# Fitting a nanobody to an acidic, partly hydrophobic face of a BrnT toxin

This site on a BrnT family toxin from Eubacteriales posed a mixed chemical problem. Aromatic and aliphatic side chains lay among glutamates and aspartates, around a strand with backbone groups available for hydrogen bonding. A binder had to cover the hydrophobic surface without burying charges unpartnered.

Target sequence: MLFEWDDNKEKINIVKHGIDFSTAAHVFQDENRIEFFDEVHSEYEDRYITIGQINGIAIIVMVVYTERENAIRIISARKATNQERRMYYDCP

Starting nanobody: QVQLQESGGGLVQAGGSLRLSCAKSGRSSSKYFMGWFRQAPGKEREFVAAIGASFDSTNYADSVKGRFTILRDKGMNTAYLQMNSLEPEDTAVYYCAAGRGTFRRESYYDFWGQGTQVTVSS

The two are predicted to dock like this:
């Protein structure tokens, strides 16, 4: 699985959310991650959201991405909200 | 608006294999992710597997991990459930579902097929 991103967007993401994209990419190793369509931001290209755990760090992250021919392009990443963590753990 | 049609159910001996297919059609069907649920007689319907858009974006129930594989075509219009090492406990009606993501809870799935019977004889 290959990853790509815009370096300037990564810098903005670090300032805003404290997460770099190389760290966020590890969410794709979580076999229990959930994925859904980002309907709000899919006007010009299909965007997806995944919510998952990063191994070795006890945090759940939310990652926005799109597919390219041979790579996953990471657009943004942040810690999951309480509601998003509940979705991940399949809790009411 | 989304229509789902399952196929491939039937009778199979324990230890055998079976492959289910589900075709998704209708307006905006590319926005919906596909999953499989099953219901054995006298039991509640339970999650089996779901597949997303990215590489290896799959969820499996613990009871089927390592035996079942969910697959999709490139266009996300057909999902497959490859069932290997089948056991009598896998006997159920299998339902294809289309929903908002690769969730385990059926409340996230808006559209359902009619179901296909899978019977595993001992």
């Amino acid at each position: 699985m290959l990853f790509e991103w815009d370096d300037n967007k990564e810098k903005i993401n670090i300032v805003k959310h404290g997460i770099d994209f190389s760290t966020a990419a590890h969410v794709f190793q979580d076999e229990n991650r959930i994925e859904f369509f980002d309907e709000v931001h899919s006007e010009y290209e299909d965007r997806y959201i995944t919510i998952g755990q990063i191994n070795g760090i006890a945090i759940i992250v939310m990652v926005v991405y799109t597919e390219r021919e041979n790579a996953i392009r990471i657009i943004s990443a942040r810690k999951a909200t309480n509601q998003e963590r509940r979705m991940y753990y399949d809790c009411p | 608006q989304v229509q789902l049609q399952e196929s491939g159910g039937g009778l199979v001996q324990a230890g055998g294999s079976l492959r289910l297919s589900c075709a998704k059609s209708g307006r905006s069907s590319s926005k919906y992710f596909m999953g499989w649920f099953r219901q054995a007689p006298g039991k509640e319907r339970e999650f089996v597997a779901a597949i997303g858009a990215s590489f290896d974006s799959t969820n499996y129930a613990d009871s089927v991990k390592g035996r079942f594989t969910i697959l999709r075509d490139k266009g996300m219009n057909t999902a497959y459930l490859q069932m290997n090492s089948l056991e009598p406990e896998d006997t159920a009606v299998y339902y294809c579902a289309a929903g908002r993501g690769t969730f385990r809870r059926e409340s996230y799935y808006d559209f359902w097929g009619q179901g296909t019977q899978v019977t595993v004889s001992s």

Numbering runs sequentially along each chain, not by an antibody scheme. All structures were computed, and the effect of each swap was inferred from predictions rather than measured.

Initially, binder F33 in CDR1 lay against target E35, F36, F37 and Y48. CDR2 hydrogen-bonded to target R33, E35 and E67, while CDR3 paired with the backbone of target E35 and reached M87 and D90. Each round modified the incumbent, the best design so far, and swaps were carried forward only if the variant displaced it.

## Round 1: G101L

Binder G101, in CDR3, only grazed target E35 and F36. Engineered into the incumbent, G101L loosened predicted binding. No reliable pose emerged. Leucine may have lacked room beside the strand, or the loop may have needed glycine's flexibility.

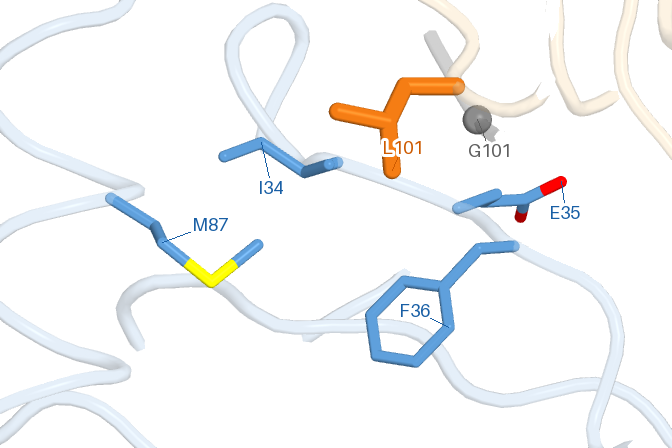
G101L near target E35 and F36, with the old side chain gray, the new one orange and target residues blue. In every panel, a dashed line is a polar contact in that particular model; the discussion ignores those that don't recur across predictions.

## Round 2: D56E+Y108N

Binder D56, in CDR2, had a backbone hydrogen bond with target R33, and Y108, in CDR3, brushed target M87. The D56E+Y108N variant was predicted to engage the target far less strongly than the incumbent. Its placement was uncertain, and neither swap could be singled out.

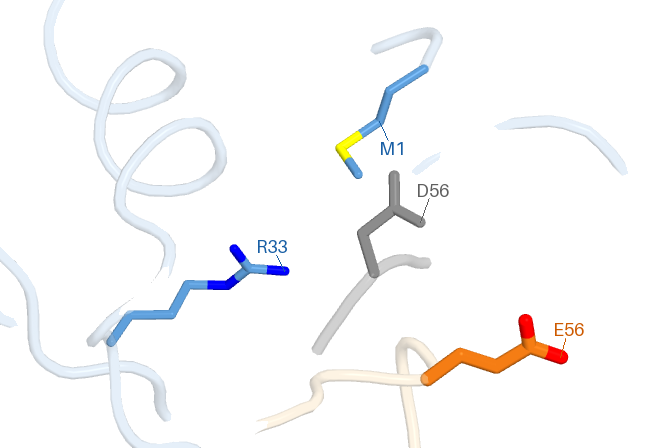
D56E near target M1 and R33, with the variant laid onto the earlier pose.

## Round 3: T102V+R105K

In CDR3, binder T102 hydrogen-bonded to the backbone of target E35, and R105 formed a salt bridge with target D90. With T102V+R105K, modelled binding dropped. There was no dependable pose. Valine lacks threonine's hydroxyl and lysine offers fewer hydrogen-bond donors than arginine, so either could have contributed.

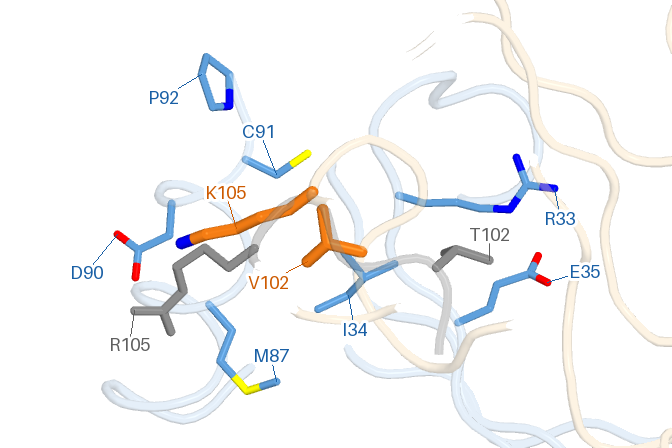
T102V+R105K near target E35 and D90.

## Round 4: S54E

Binder S54, in CDR2, made a backbone hydrogen bond with target E67. Introducing S54E tightened predicted binding, and the variant became the incumbent.

The glutamate rested on target Y48, uncomfortably near target D46 and E67. Binder F55 gained packing on E67, K31 switched its salt bridge from target E39 to D46, and D56 lost its bond to target R33. The added packing may have outweighed the repulsion, but the contacts gave no clear explanation.

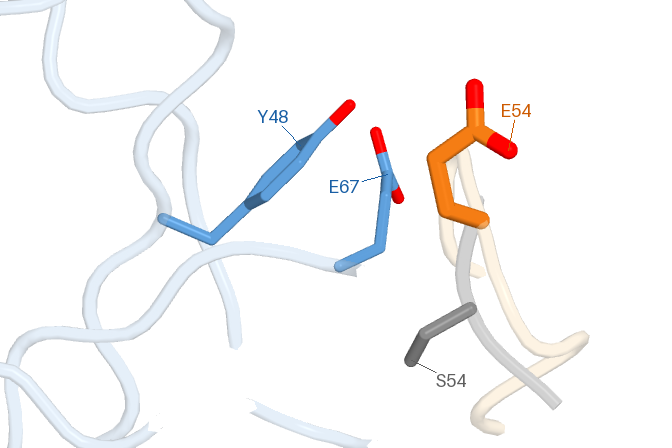
S54E near target Y48 and E67, with the old binder laid onto the new pose.

## Round 5: S57V+G101I+R104H

Binder S57, in CDR2, hydrogen-bonded to target E35. In CDR3, G101 skimmed target E35 and F36, and R104 hydrogen-bonded to target N32. The S57V+G101I+R104H variant bound far less strongly than the incumbent in the prediction, with no trustworthy pose. Bulk at position 101 was again a suspect, though two hydrogen-bonding side chains had also changed.

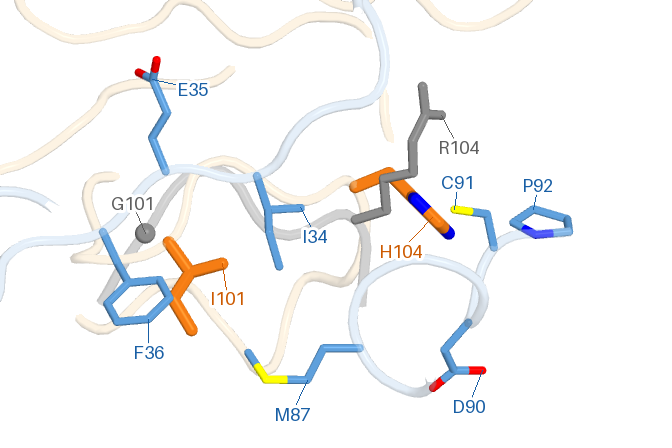
R104H and G101I near target E35, F36 and D90.

## Round 6: G52R+T58A+F103H

In CDR2, binder G52 and T58 made only glancing contact with target E35 and E31, respectively. F103, in CDR3, lay against target I34, F36 and M87. With G52R+T58A+F103H, modelled binding rose, and all three swaps were carried forward.

The pose shifted. Binder R52 hydrogen-bonded to the backbone of target E31 and lay along target R33 despite their like charges. H103 packed against target I34 and bonded to the backbone of N32, while A58 made no lasting contact. Binder E54 left its acidic neighbors for target M1, F28 and a salt bridge with R33. The new bonds and relieved repulsion probably helped, but no single swap could be credited.

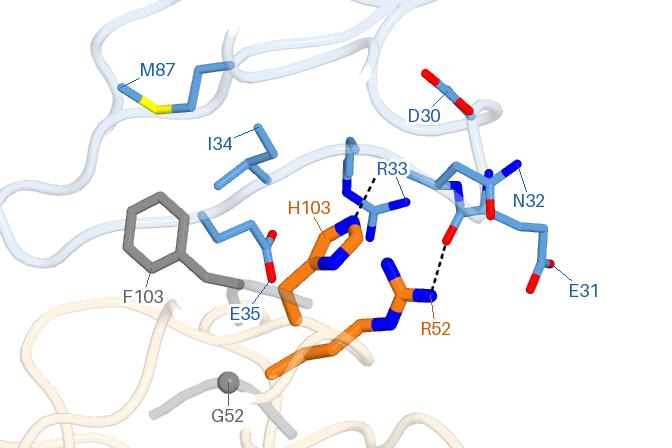
F103H and G52R near target E31, N32, R33 and I34.

## Round 7: K31R+Y108F

Binder K31, in CDR1, packed against target F37 and paired with D46. Binder Y108 now covered target I34, F36 and M87. Built into the incumbent, K31R+Y108F tightened predicted binding, and both were retained. Each new residue kept its predecessor's partners, so the contacts did not explain the gain.

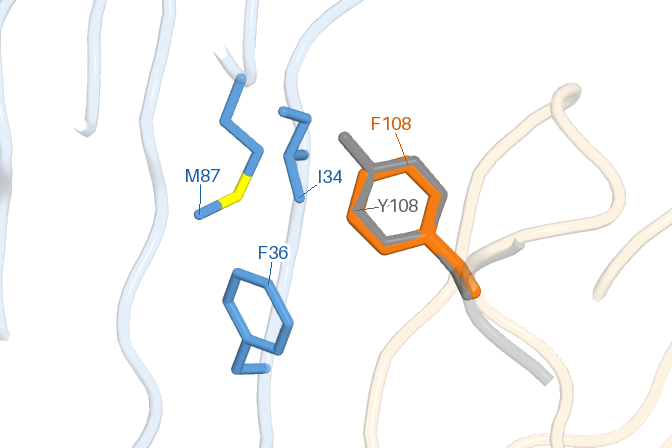
Y108F beside target I34, F36 and M87.

## Round 8: S30N+R52F

Binder S30, in CDR1, hydrogen-bonded to target E39. Binder R52 packed against target E31 and R33, holding E31 by a salt bridge and a bond to its backbone. The S30N+R52F variant was expected to engage the target far less strongly than the incumbent.

Binder N30 bonded to target D46, while R31 lost its salt bridge there. F52 lay against target R33 and E35 but could not reproduce arginine's polar contacts. Binder N59 and K65 picked up target E31, apparently without compensating. Either swap could have been costly.

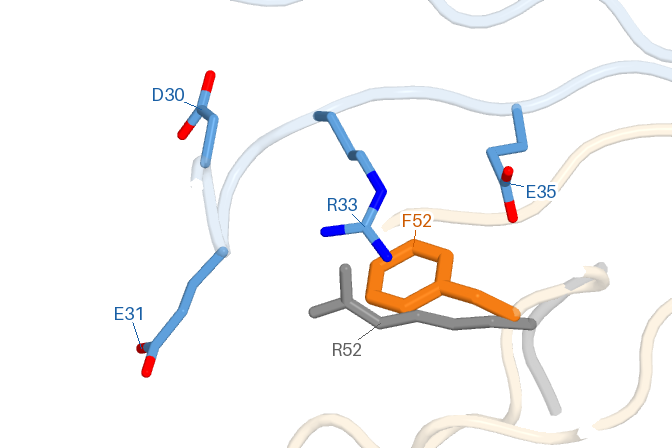
R52F near target E31, R33 and E35.

## Round 9: E54S+F108Y

Binder E54 touched target M1, F28, Y65 and I72, bonding to Y65 and pairing with R33, but sat near the like charge of E35. Binder F108 covered target I34, F36 and M87. With E54S+F108Y, both returns to starting residues, modelled binding rose, and this became the incumbent.

Binder S54 hydrogen-bonded to target R33, E35 and Y65, and Y108 kept F36 and M87. Binder F55 left target E67 and gained F3, while R52 exchanged its salt bridge with target E31 for a bond to the R33 backbone. Glutamate had helped in the earlier pose, but in the shifted one a small, neutral hydroxyl plausibly fitted better beside E35. The two swaps were not separated.

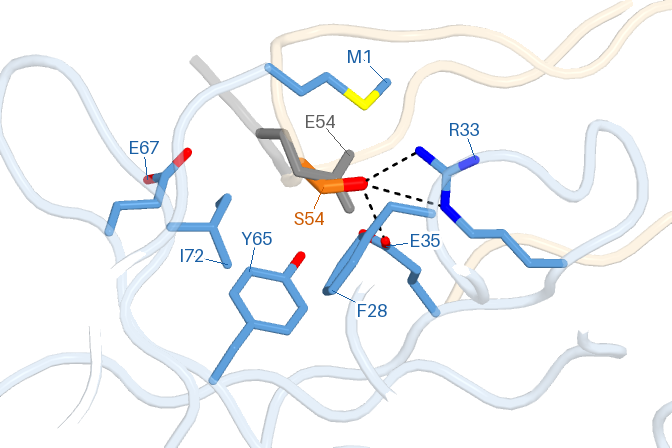
E54S among target F28, R33, E35 and Y65.

## Round 10: S57E+H103T+R104S

Binder S57 hydrogen-bonded to target R33. H103 sat against target I34 and D90 and bonded to the M87 backbone, while R104 lightly touched target N32, C91 and P92. Introducing S57E+H103T+R104S loosened predicted binding sharply and left the pose unresolved. Adding an acid and removing a base may have been unfavorable on this acidic face, as may shortening residue 103.

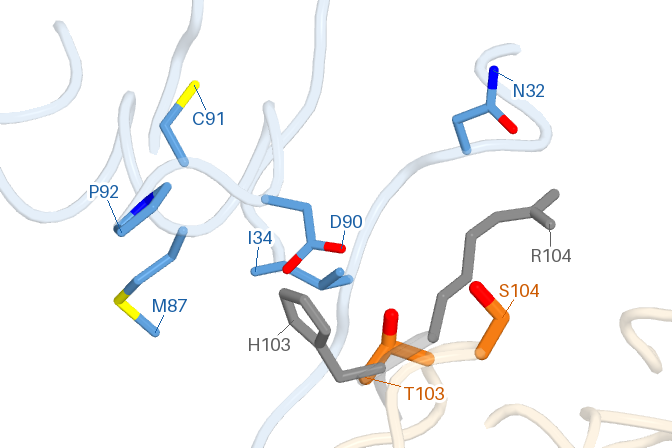
H103T+R104S near target I34, M87 and D90.

## Round 11: T102H+H103E

Binder T102 gripped the backbone of target E35, and H103 spanned target I34, M87 and D90. The T102H+H103E variant engaged the target far less strongly than the incumbent, as computed. No convincing pose was found. Histidine might have crowded the strand, and glutamate might have been repelled by D90.

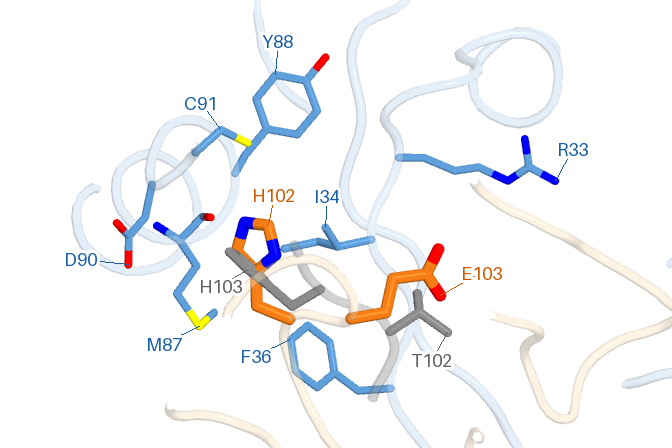
T102H+H103E near target I34, M87 and D90, with the variant laid onto the earlier pose.

## Round 12: F33Y

Binder F33 nestled against target F36, F37 and Y48. With F33Y, modelled binding dropped steeply.

Tyrosine kept only Y48. CDR2 suffered too: binder R52 lost its bond to the target R33 backbone, A53 lost target Y48, and S54 lost target F28. This aromatic cluster apparently had no place for an added hydroxyl.

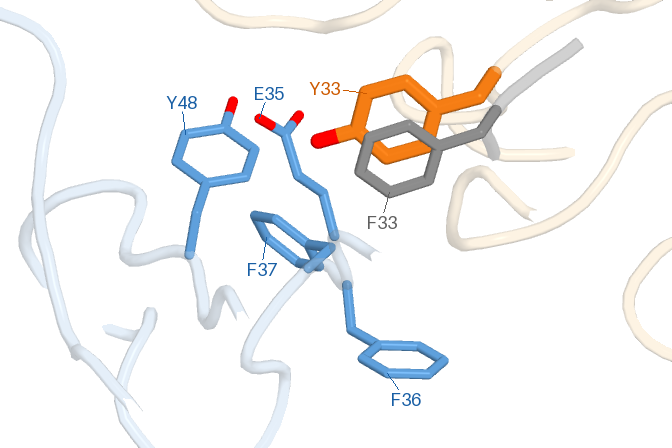
F33Y beside target F36, F37 and Y48.

## Round 13: T102A

Binder T102 bonded to the backbone of target E35 through both its main chain and its side chain. Engineered into the incumbent, T102A loosened predicted binding. Alanine kept the main-chain bond but lost the other, suggesting that the hydroxyl mattered, consistent with the valine in round 3.

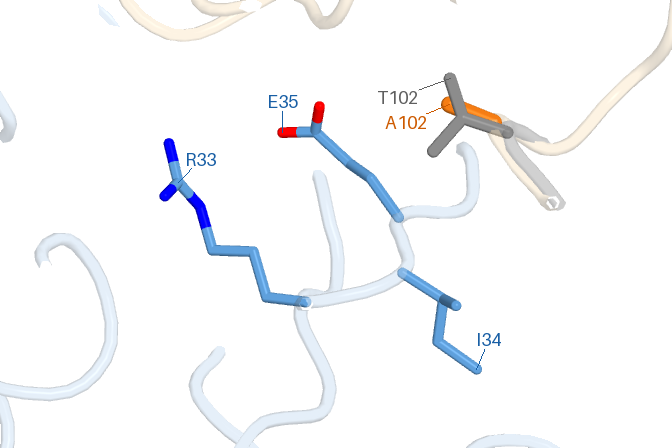
T102A near target R33, I34 and E35.

## Round 14: F33Y+R52V+F55L

Binder F33 lay against target F36, F37 and Y48, R52 bonded to the backbone of target E31 and R33, and F55 covered target M1, F3 and I72. The F33Y+R52V+F55L variant was predicted to bind far less strongly than the incumbent and could not be placed reliably. F33Y had been damaging alone, so little could be concluded about the other two.

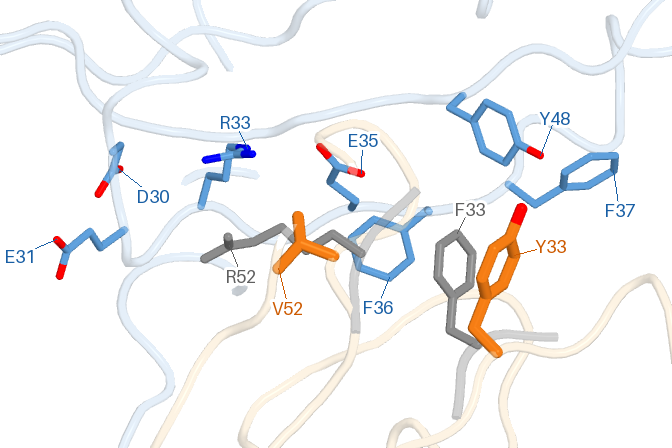
R52V and F33Y near target E31, R33, F36 and Y48, with the variant laid onto the earlier pose.

## Round 15: R52G+H103F+Y108D

Binder R52 held the backbone of target E31 and R33, H103 that of target M87, and Y108 rested on target F36 and M87. With R52G+H103F+Y108D, modelled binding fell heavily.

Binder G52 scarcely reached target E35, and D108 made no stable contact. F103 regained its original packing on target I34, F36 and M87, but its ring could not replace histidine's hydrogen bond. Binder S57 moved from target R33 to E35, and S54 lost its bond to target Y65. The decline probably reflected several of these losses.

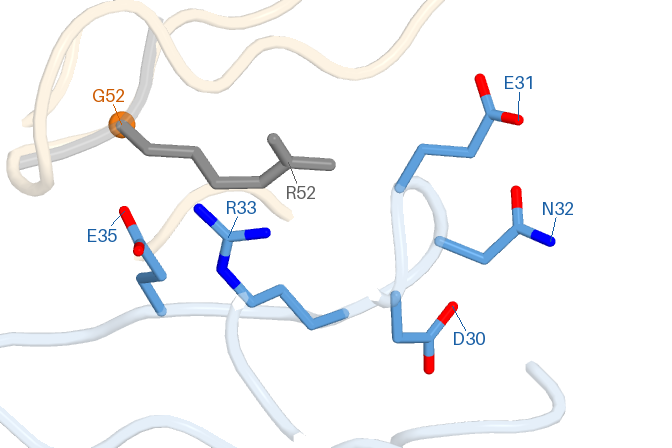
R52G near target E31, R33 and E35.

## Round 16: F55G

Binder F55 covered target M1, F3 and I72. Introducing F55G greatly loosened predicted binding.

Glycine merely brushed target E67, and neighboring S54 lost its backbone bond with target Y65. A new bond from binder H103 to the target D90 backbone did not make up for this. The ring likely both buried hydrophobic surface and steadied CDR2.

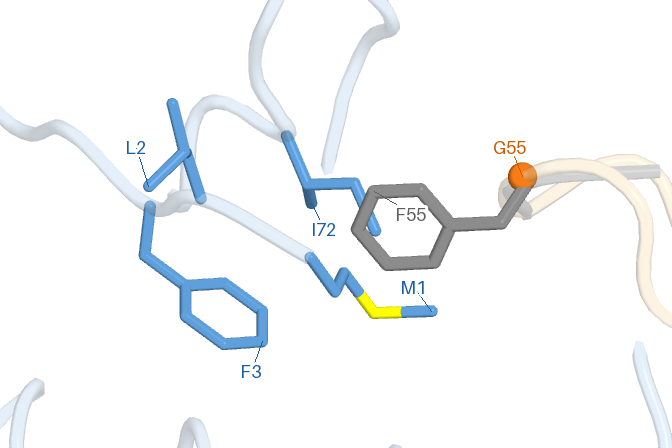
F55G near target M1, F3 and I72.

## Round 17: F33Y+F55L+T102P

Binder F33 and F55 occupied the hydrophobic patches around target F36 and F3, respectively, and T102 paired with target E35. The F33Y+F55L+T102P variant was computed to engage the target far less strongly than the incumbent, without a credible pose. Beyond the known cost of F33Y, proline lacks both the backbone NH and the hydroxyl, which probably undermined strand pairing.

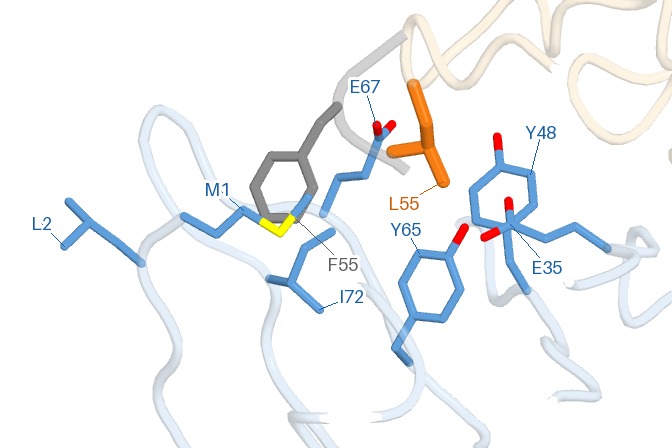
F55L near target M1 and I72, with the variant laid onto the earlier pose.

## Round 18: H103R

Binder H103 packed against target I34 and D90 and bonded to the M87 backbone. With H103R, modelled binding dropped sharply.

Arginine lay against target F36 and made no salt bridge with D90. Binder R105 lost packing on target P92, and Y108 lost target M87. The long side chain seemed to disturb a space that compact rings had fitted.

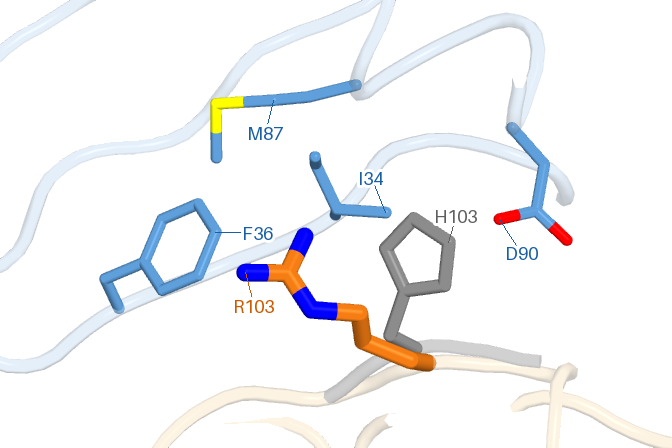
H103R near target I34, F36, M87 and D90.

## Round 19: F55Y+G101Y+Y108N

Binder F55 covered target M1, F3 and I72, G101 grazed target E35 and F36, and Y108 lay on target F36 and M87. Engineered into the incumbent, F55Y+G101Y+Y108N severely loosened predicted binding. The pose was indeterminate. Enlarging G101 was again plausible as a cause, but the other swaps also added polarity at hydrophobic contacts.

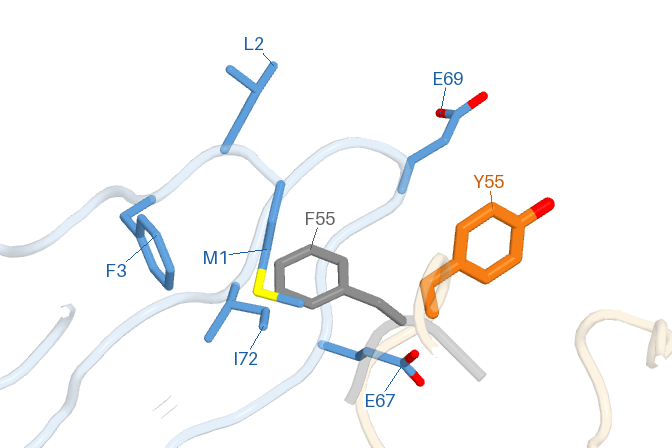
F55Y near target M1, F3 and I72.

## The resulting design

The best design came from round 9 and differed from the start by K31R+G52R+T58A+F103H. Its predicted binding was far better than the start's, with a confidently modelled interface.

Final nanobody: QVQLQESGGGLVQAGGSLRLSCAKSGRSSSRYFMGWFRQAPGKEREFVAAIRASFDSANYADSVKGRFTILRDKGMNTAYLQMNSLEPEDTAVYYCAAGRGTHRRESYYDFWGQGTQVTVSS

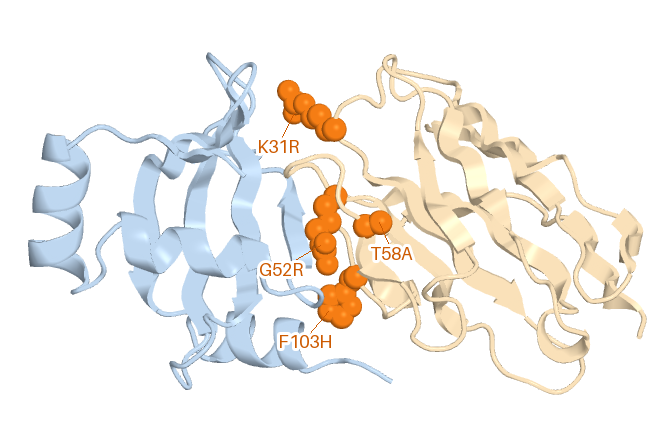
The whole final complex, with the target pale blue, the binder pale orange and side chains that differ from the start as orange spheres.

## What this target wants

The predictions favored backbone pairing along the target strand, flanked by aromatic packing. Binder T102 bonded to target E35, seemingly helped by its hydroxyl, and R100 bonded to the backbone of target F37. Glycine was preferred between them. Single swaps supported phenylalanine at binder position 33, against target F36, F37 and Y48, and a large hydrophobic side chain at 55, against target M1, F3 and I72. They also favored histidine over arginine at 103.

Evidence from combined swaps was less direct. It favored arginine at binder position 52 for the backbone of target E31 and R33, serine at 54 in the shifted pose, and an aromatic at 108 over target F36 and M87. Binder K65 in the framework, R100 and R105 supplied salt bridges to target E31, E39 and D90, respectively, though none was tested alone.

The predictions argued against enlarging binder G101, adding a hydroxyl to F33, stripping F55 or removing the hydroxyl of T102. Even on this acidic face, added positive charge appeared useful only where the side chain fitted and found a partner.